Q: The target is an ABC transporter ATPase from Bacteroidota: MPSYSSLPDHSRVWVYQSNRLLDSHEIKEIKKAAEVFLEEWAAHGKSLMAAIEIFYNHFIVIMIDEEQASASGCSIDASFKFIQELEKELKITLLDRLMVAFRQDEGISVCRIDEFESKIKSEEIDEDVIVFNNLVDTKKTFDSQWEVLLKDSWHRKLLLPK

The starting design is an 85-residue minibinder: MSREEVIEELARLVIRLSESRDSEVLKALYRAYKRAYAEGLLPSSPAELAFSVAGAVERLVGDEELAERAGELVRAVMRVVARSR

This is the structural model for those sequences.
């Protein structure tokens, strides 16, 4: 099984963020489920090279090298169902696109975009905050543009005049 | 520990963080910054610290994009530590 680091820069990436910090037991269970999923996915995907990583105890990142074969609708559906199964099993949200992750308190915090906007405007959060742009979609952009200043992310819209 | 040694330590932690995206490396970065701040070993301005760390990263790995992000990360670390007081 390829590791994240062995995949080329053009690999497709999906970033899923948890609504809460994952503990060590949950991370171990996710890694175990991911290994099973990847073995099954590769068998159905015919030379599909993919990796699943957990970063910062908050993010599940799926990467696939489409050079051997482009990801089919069935393959993408399978990965989405895998994420849905994790949500159910761990009682977390991974698919809520209205959640913002950002660096806070020597770690990573997550809150809804409306709450994040309020905290920026009230100066509870510095406008020079690092956010996680989960819309990056290649390994190249994930490696260089995932963790960025608010002003360099689509979230910069939240800096508009009050 | 000298100011140059602190800058290099911060740079190496940023490089390790970019490779691992590991919470323990992130915590180590904050601890190193806080110790250096408490010992008066940091440049006086955020821009100077960010520039110095970026320069060290560029020297260590030759990656301009990583060097720029390292400066941004260090500025973010500074802000978080300032608020935690």
């Amino acid at each position: 099984m390829p590791s994240y680091s062995s995949l080329p820069d053009h690999s497709r990436v999906w970033v899923y963020q948890s609504n809460r910090l994952l503990d060590s037991h949950e991370i171990k269970e996710i890694k175990k489920a991911a290994e099973v999923f990847l073995e099954e996915w590769a068998a159905h995907g015919k030379s599909l090279m993919a990796a699943i990583e957990i970063f910062y105890n908050h993010f599940i990142v799926i990467m696939i090298d489409e050079e051997q074969a482009s990801a089919s609708g069935c393959s993408i559906d399978a990965s989405f169902k895998f994420i849905q199964e994790l949500e159910k099993e761990l009682k977390i949200t991974l698919l809520d696109r209205l959640m913002v992750a950002f660096r806070q308190d020597e770690g990573i915090s997550v809150c809804r975009i409306d709450e994040f906007e309020s905290k920026i405007k009230s100066e509870e959060i510095d406008e020079d905050v690092i956010v996680f742009n989960n819309l990056v979609d290649t390994k190249k952009t994930f490696d260089s543009q995932w963790e960025v200043l608010l002003k360099d992310s689509w979230h910069r819209k939240l800096l508009l005049p009050k | 520990m000298s100011r140059e040694e602190v800058i290099e330590e911060l740079a190496r932690l940023v490089i390790r963080l970019s490779e691992s995206r590991d919470s323990e490396v992130l915590k180590a970065l904050y601890r190193a910054y806080k110790r250096a701040y408490a010992e008066g070993l940091l440049p006086s301005s955020p821009a100077e610290l960010a520039f110095s760390v970026a320069g060290a990263v560029e020297r260590l790995v030759g990656d301009e994009e990583l060097a720029e992000r390292a400066g941004e990360l260090v500025r973010a670390v500074m802000r978080v530590v300032a608020r935690s007081r």

Where do they meet?

A: The binder's L17, in helix 1, rests against target Y56. Its loop residue R21 lies among the target's aromatic F55, Y56, F142 and W146, hydrogen-bonds to Y4 and forms a salt bridge with D143. From helix 2, Y30 and K34 meet target E106, while helix 4 runs past target I130, L149 and several acidic residues. All structures and binding effects here are computed, not measured.

Q: Each step builds on the best design so far, the working design. Should R21I/K34H go into the affinity-maturation round?

A: No; it is predicted to undermine binding. The variant has no reliable placement on the target. Isoleucine lacks R21's polar tip, and a mostly neutral histidine is unlikely to keep K34's salt bridge with target E106. Either loss could matter.

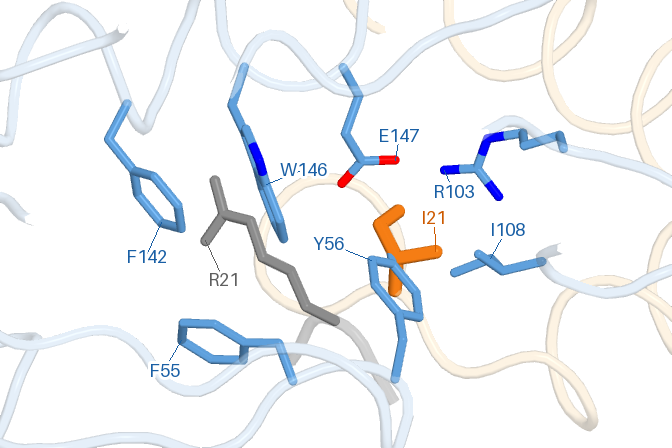
R21I overlaid on the earlier pose, with the old side chain gray, the new one orange and target residues, including F55, Y56 and W146, blue. Dashes in these pictures mark polar contacts in a single prediction; the description keeps to bonds found in a majority of the models.

Q: Does R21K/R83K confer improved recognition of the target?

A: Yes, predicted recognition improves greatly, and this becomes the working design. K21 keeps the aromatic contacts and a backbone hydrogen bond with target Y56, but drops the links to Y4 and D143. In helix 4, K83 keeps a salt bridge with target D126 and loses a hydrogen bond to the E124 backbone. Binder E65 gains a hydrogen bond to target S144. This step alone cannot divide the credit.

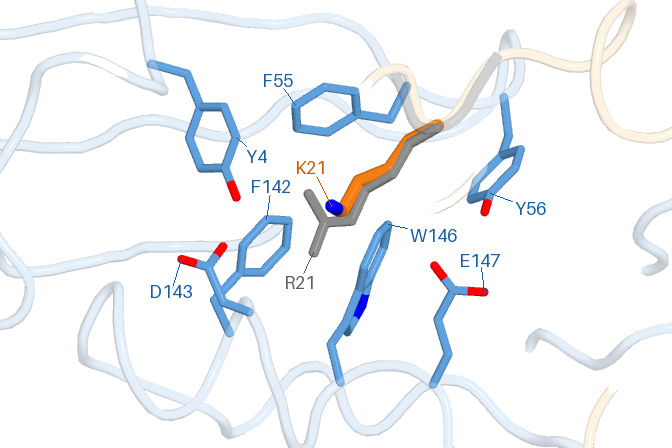
R21K among target Y4, F55, Y56, F142, D143 and W146.

Q: How would binding shift if the binder took on L26Y/K83R?

A: It would be expected to weaken sharply. In helix 2, L26 touches target G107, whereas tyrosine lies against R103 and E106. R83 hydrogen-bonds to the target's E123 backbone but forms no salt bridge with D126. The binder shifts, parting its K34 from target E106 and its L73 from target R103, perhaps to accommodate the bulky ring.

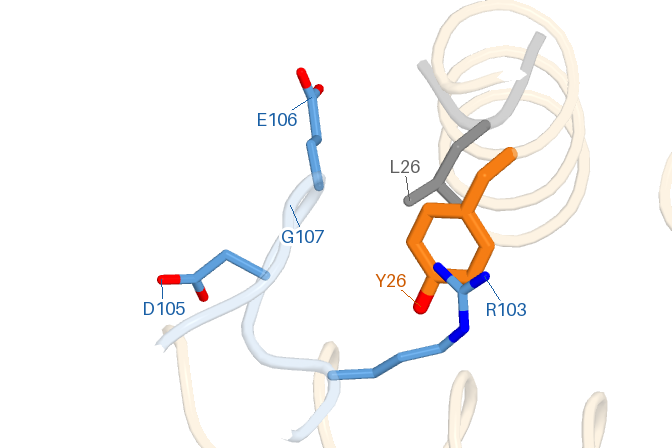
L26Y beside target R103, E106 and G107.

Q: L17V/A76D: keep or toss, binding-wise?

A: Toss; modelled binding is far worse, with no dependable pose. Valine may be too short to reach target Y56, and aspartate puts a charge where A76, in helix 4, meets the target's nonpolar I130.

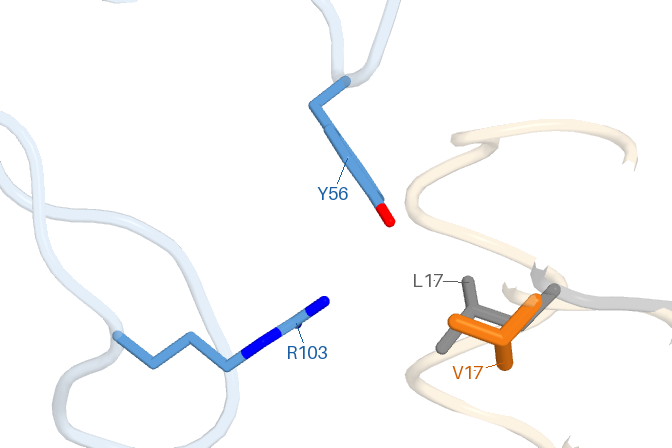
L17V overlaid on the earlier pose near target Y56 and R103.

Q: Should L17Q go into the maturation round?

A: No; predicted binding falls steeply, and no clear bound arrangement emerges. This substitution stands alone, so it suggests that the ring of target Y56 needs leucine's hydrophobic surface, which a polar amide replaces poorly.

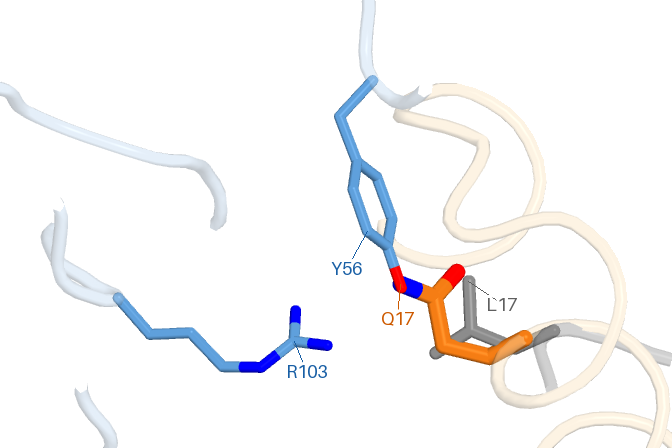
L17Q superimposed on the earlier pose beside target Y56 and R103.

Q: Does K21R improve recognition?

A: No, computed recognition is much worse. Arginine keeps the aromatic contacts and adds a hydrogen bond to target Y4 and salt bridges with D143 and E147, so the contacts do not explain the loss. The reversal does point to lysine at 21 as a contributor to the earlier gain.

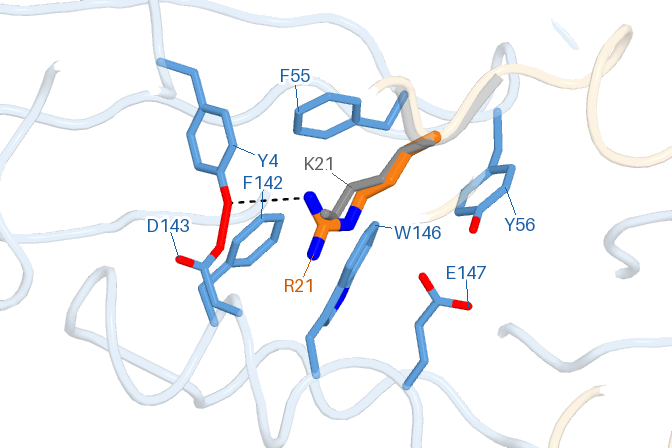
K21R with target Y4, Y56, D143, W146 and E147.

Q: What would E65Q/L73I do to binding?

A: It is predicted to weaken it severely, leaving the pose uncertain. Both positions are in helix 4. Removing E65's charge may weaken its hydrogen bond to target S144, while isoleucine, which branches nearer the backbone, may fit against target R103 less well than leucine.

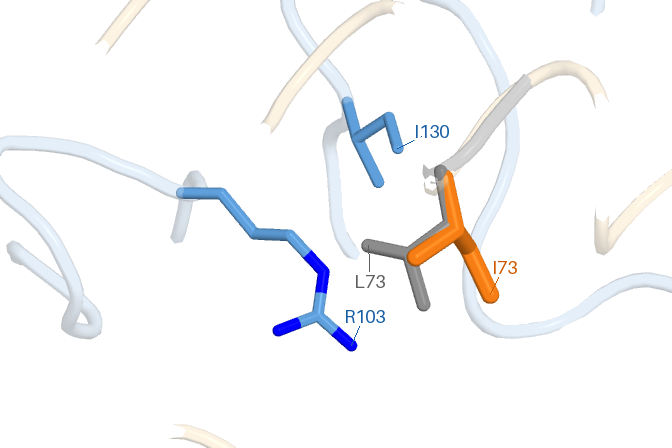
L73I overlaid on the earlier pose near target R103 and I130.

Q: Keep or toss M78R?

A: Keep; predicted binding improves, and it joins the working design. Neither side chain at this helix 4 position makes lasting contact with the target, but binder L73 now also reaches target I130. The benefit may be indirect, perhaps through a small change in how the helix sits.

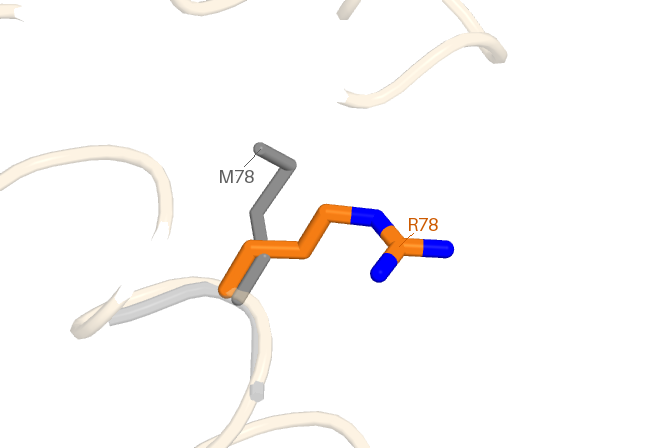
M78R, with no target residue close enough to draw.

Q: Does E65Y/E72M belong in the maturation round?

A: No; it is expected to undermine binding badly. Tyrosine still touches target S144 but loses E65's hydrogen bond. Further along helix 4, methionine keeps E72's contact with target L149 and removes a negative charge near D152, which looks helpful. However, binder R69 comes away from target V148. The lost contacts may outweigh any relief of repulsion.

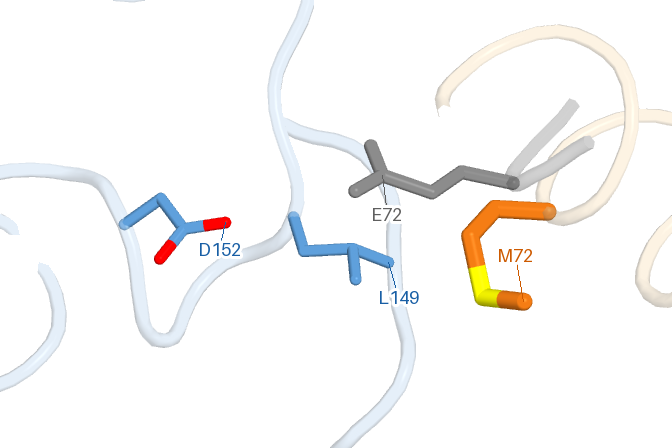
E72M beside target L149 and D152.

Q: Is the target better recognized with L26G/L73F?

A: No, modelled recognition drops sharply, and the binder finds no convincing position. L26 only grazes the target, but glycine could destabilize helix 2. Phenylalanine may be too large for L73's place against target R103 and I130.

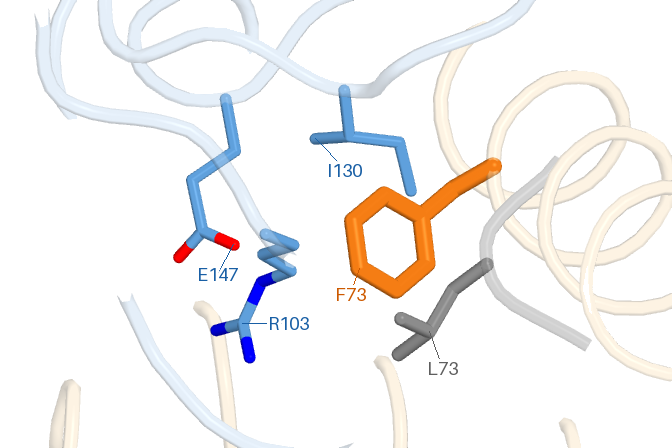
L73F with target R103, I130 and E147.

Q: How would binding respond to K21L/Y30N?

A: The prediction is much weaker binding, without a trustworthy pose. Leucine might seem suited to the target's aromatic cluster, but it lacks lysine's reach and charge. Asparagine offers target E106 much less surface than the Y30 ring does. Either could be responsible.

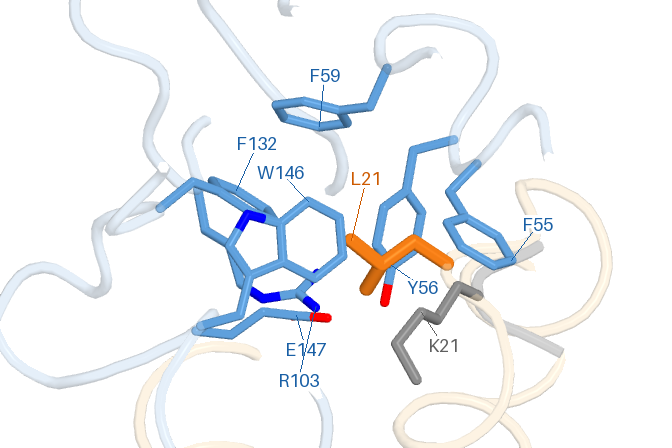
K21L overlaid on the earlier pose among target F55, Y56 and W146.

Q: K21R, now alongside R78: keep or toss?

A: Toss; predicted binding again worsens greatly. Arginine adds salt bridges with target D143 and E147, and binder S23 gains a hydrogen bond to the target's Y56 backbone. Meanwhile, binder E65 leaves target S144, and binder R69 moves from target V148 to S144. Those losses do not accompany the earlier K21R step, so they are unlikely to be the whole explanation.

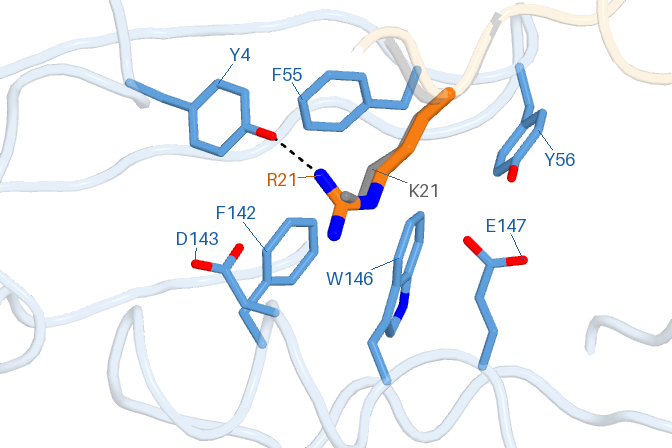
K21R beside target F55, Y56, D143, W146 and E147.

Q: Should S23L/Y30W go forward for maturation?

A: No; computed binding suffers heavily, and the pose is unresolved. S23, in helix 2, only brushes target Y56 and N57, and leucine there adds bulk while removing a hydroxyl. Tryptophan enlarges the ring against target E106. Crowding at either position is plausible.

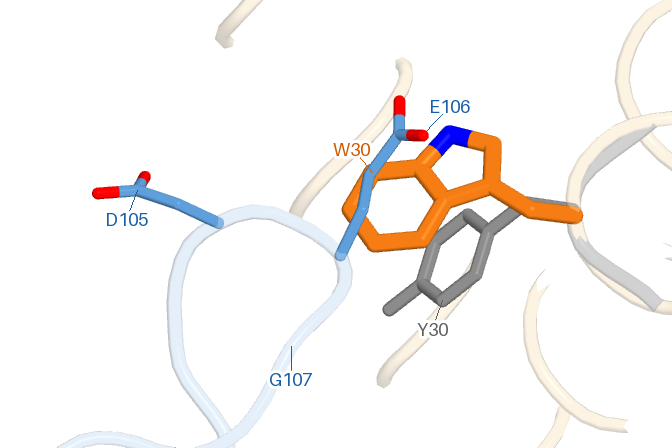
Y30W overlaid on the earlier pose near target D105, E106 and G107.

Q: Does L26N/K83R confer better recognition?

A: Yes, predicted recognition improves, and both substitutions enter the working design. Where leucine makes only glancing contact, N26 hydrogen-bonds to target R103 and the E106 backbone. A small amide that both donates and accepts hydrogen bonds seems to suit this polar patch. R83 keeps the salt bridge with target D126. The new contacts point to N26, though neither substitution is tested alone.

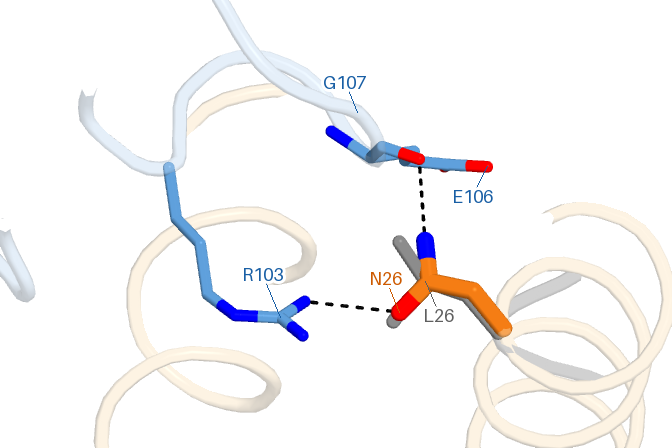
L26N beside target R103, E106 and G107.

Q: How would binding shift with L17K/L73F?

A: It is expected to weaken greatly, and no reliable complex emerges. Lysine puts a charge where L17 meets target Y56, and phenylalanine may crowd target R103 and I130. Their effects cannot be separated here.

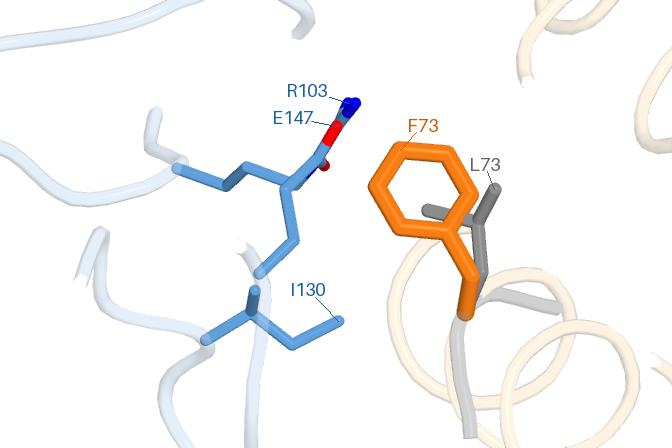
L73F overlaid on the earlier pose beside target R103, I130 and E147.

Q: Which design is best overall?

A: The one carrying R21K/L26N/M78R, with position 83 back at arginine. Its interface is modelled with confidence, and its predicted binding is far better than the starting design's. Its sequence is: MSREEVIEELARLVIRLSESKDSEVNKALYRAYKRAYAEGLLPSSPAELAFSVAGAVERLVGDEELAERAGELVRAVRRVVARSR

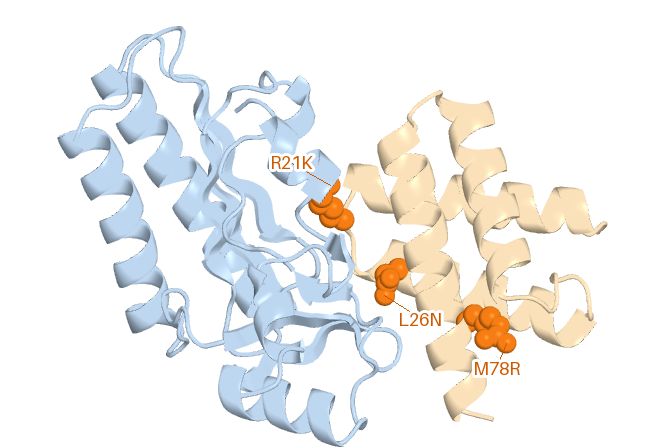
The final complex, with the target pale blue, the binder pale orange and the side chains of R21K/L26N/M78R as orange spheres.

Q: What does this target want from a binder?

A: The predictions most clearly favor lysine at binder position 21, within the target's aromatic cluster, and hydrophobic leucine at 17, against target Y56. Arginine at 78 also helps, apparently indirectly. Paired substitutions suggest, less firmly, a small hydrogen-bonding residue at 26, tyrosine at 30 and leucine at 73, against target R103 and I130. The best design also keeps a small, nonpolar A76 against target I130, and positive charges at 34 and 83 facing target E106 and D126.

The predictions disfavor polar residues at 17 and arginine at 21, despite its extra salt bridges. More tentatively, they argue against aromatic rings at 26 and 73, added bulk at 23 and 30, and a negative charge at 76.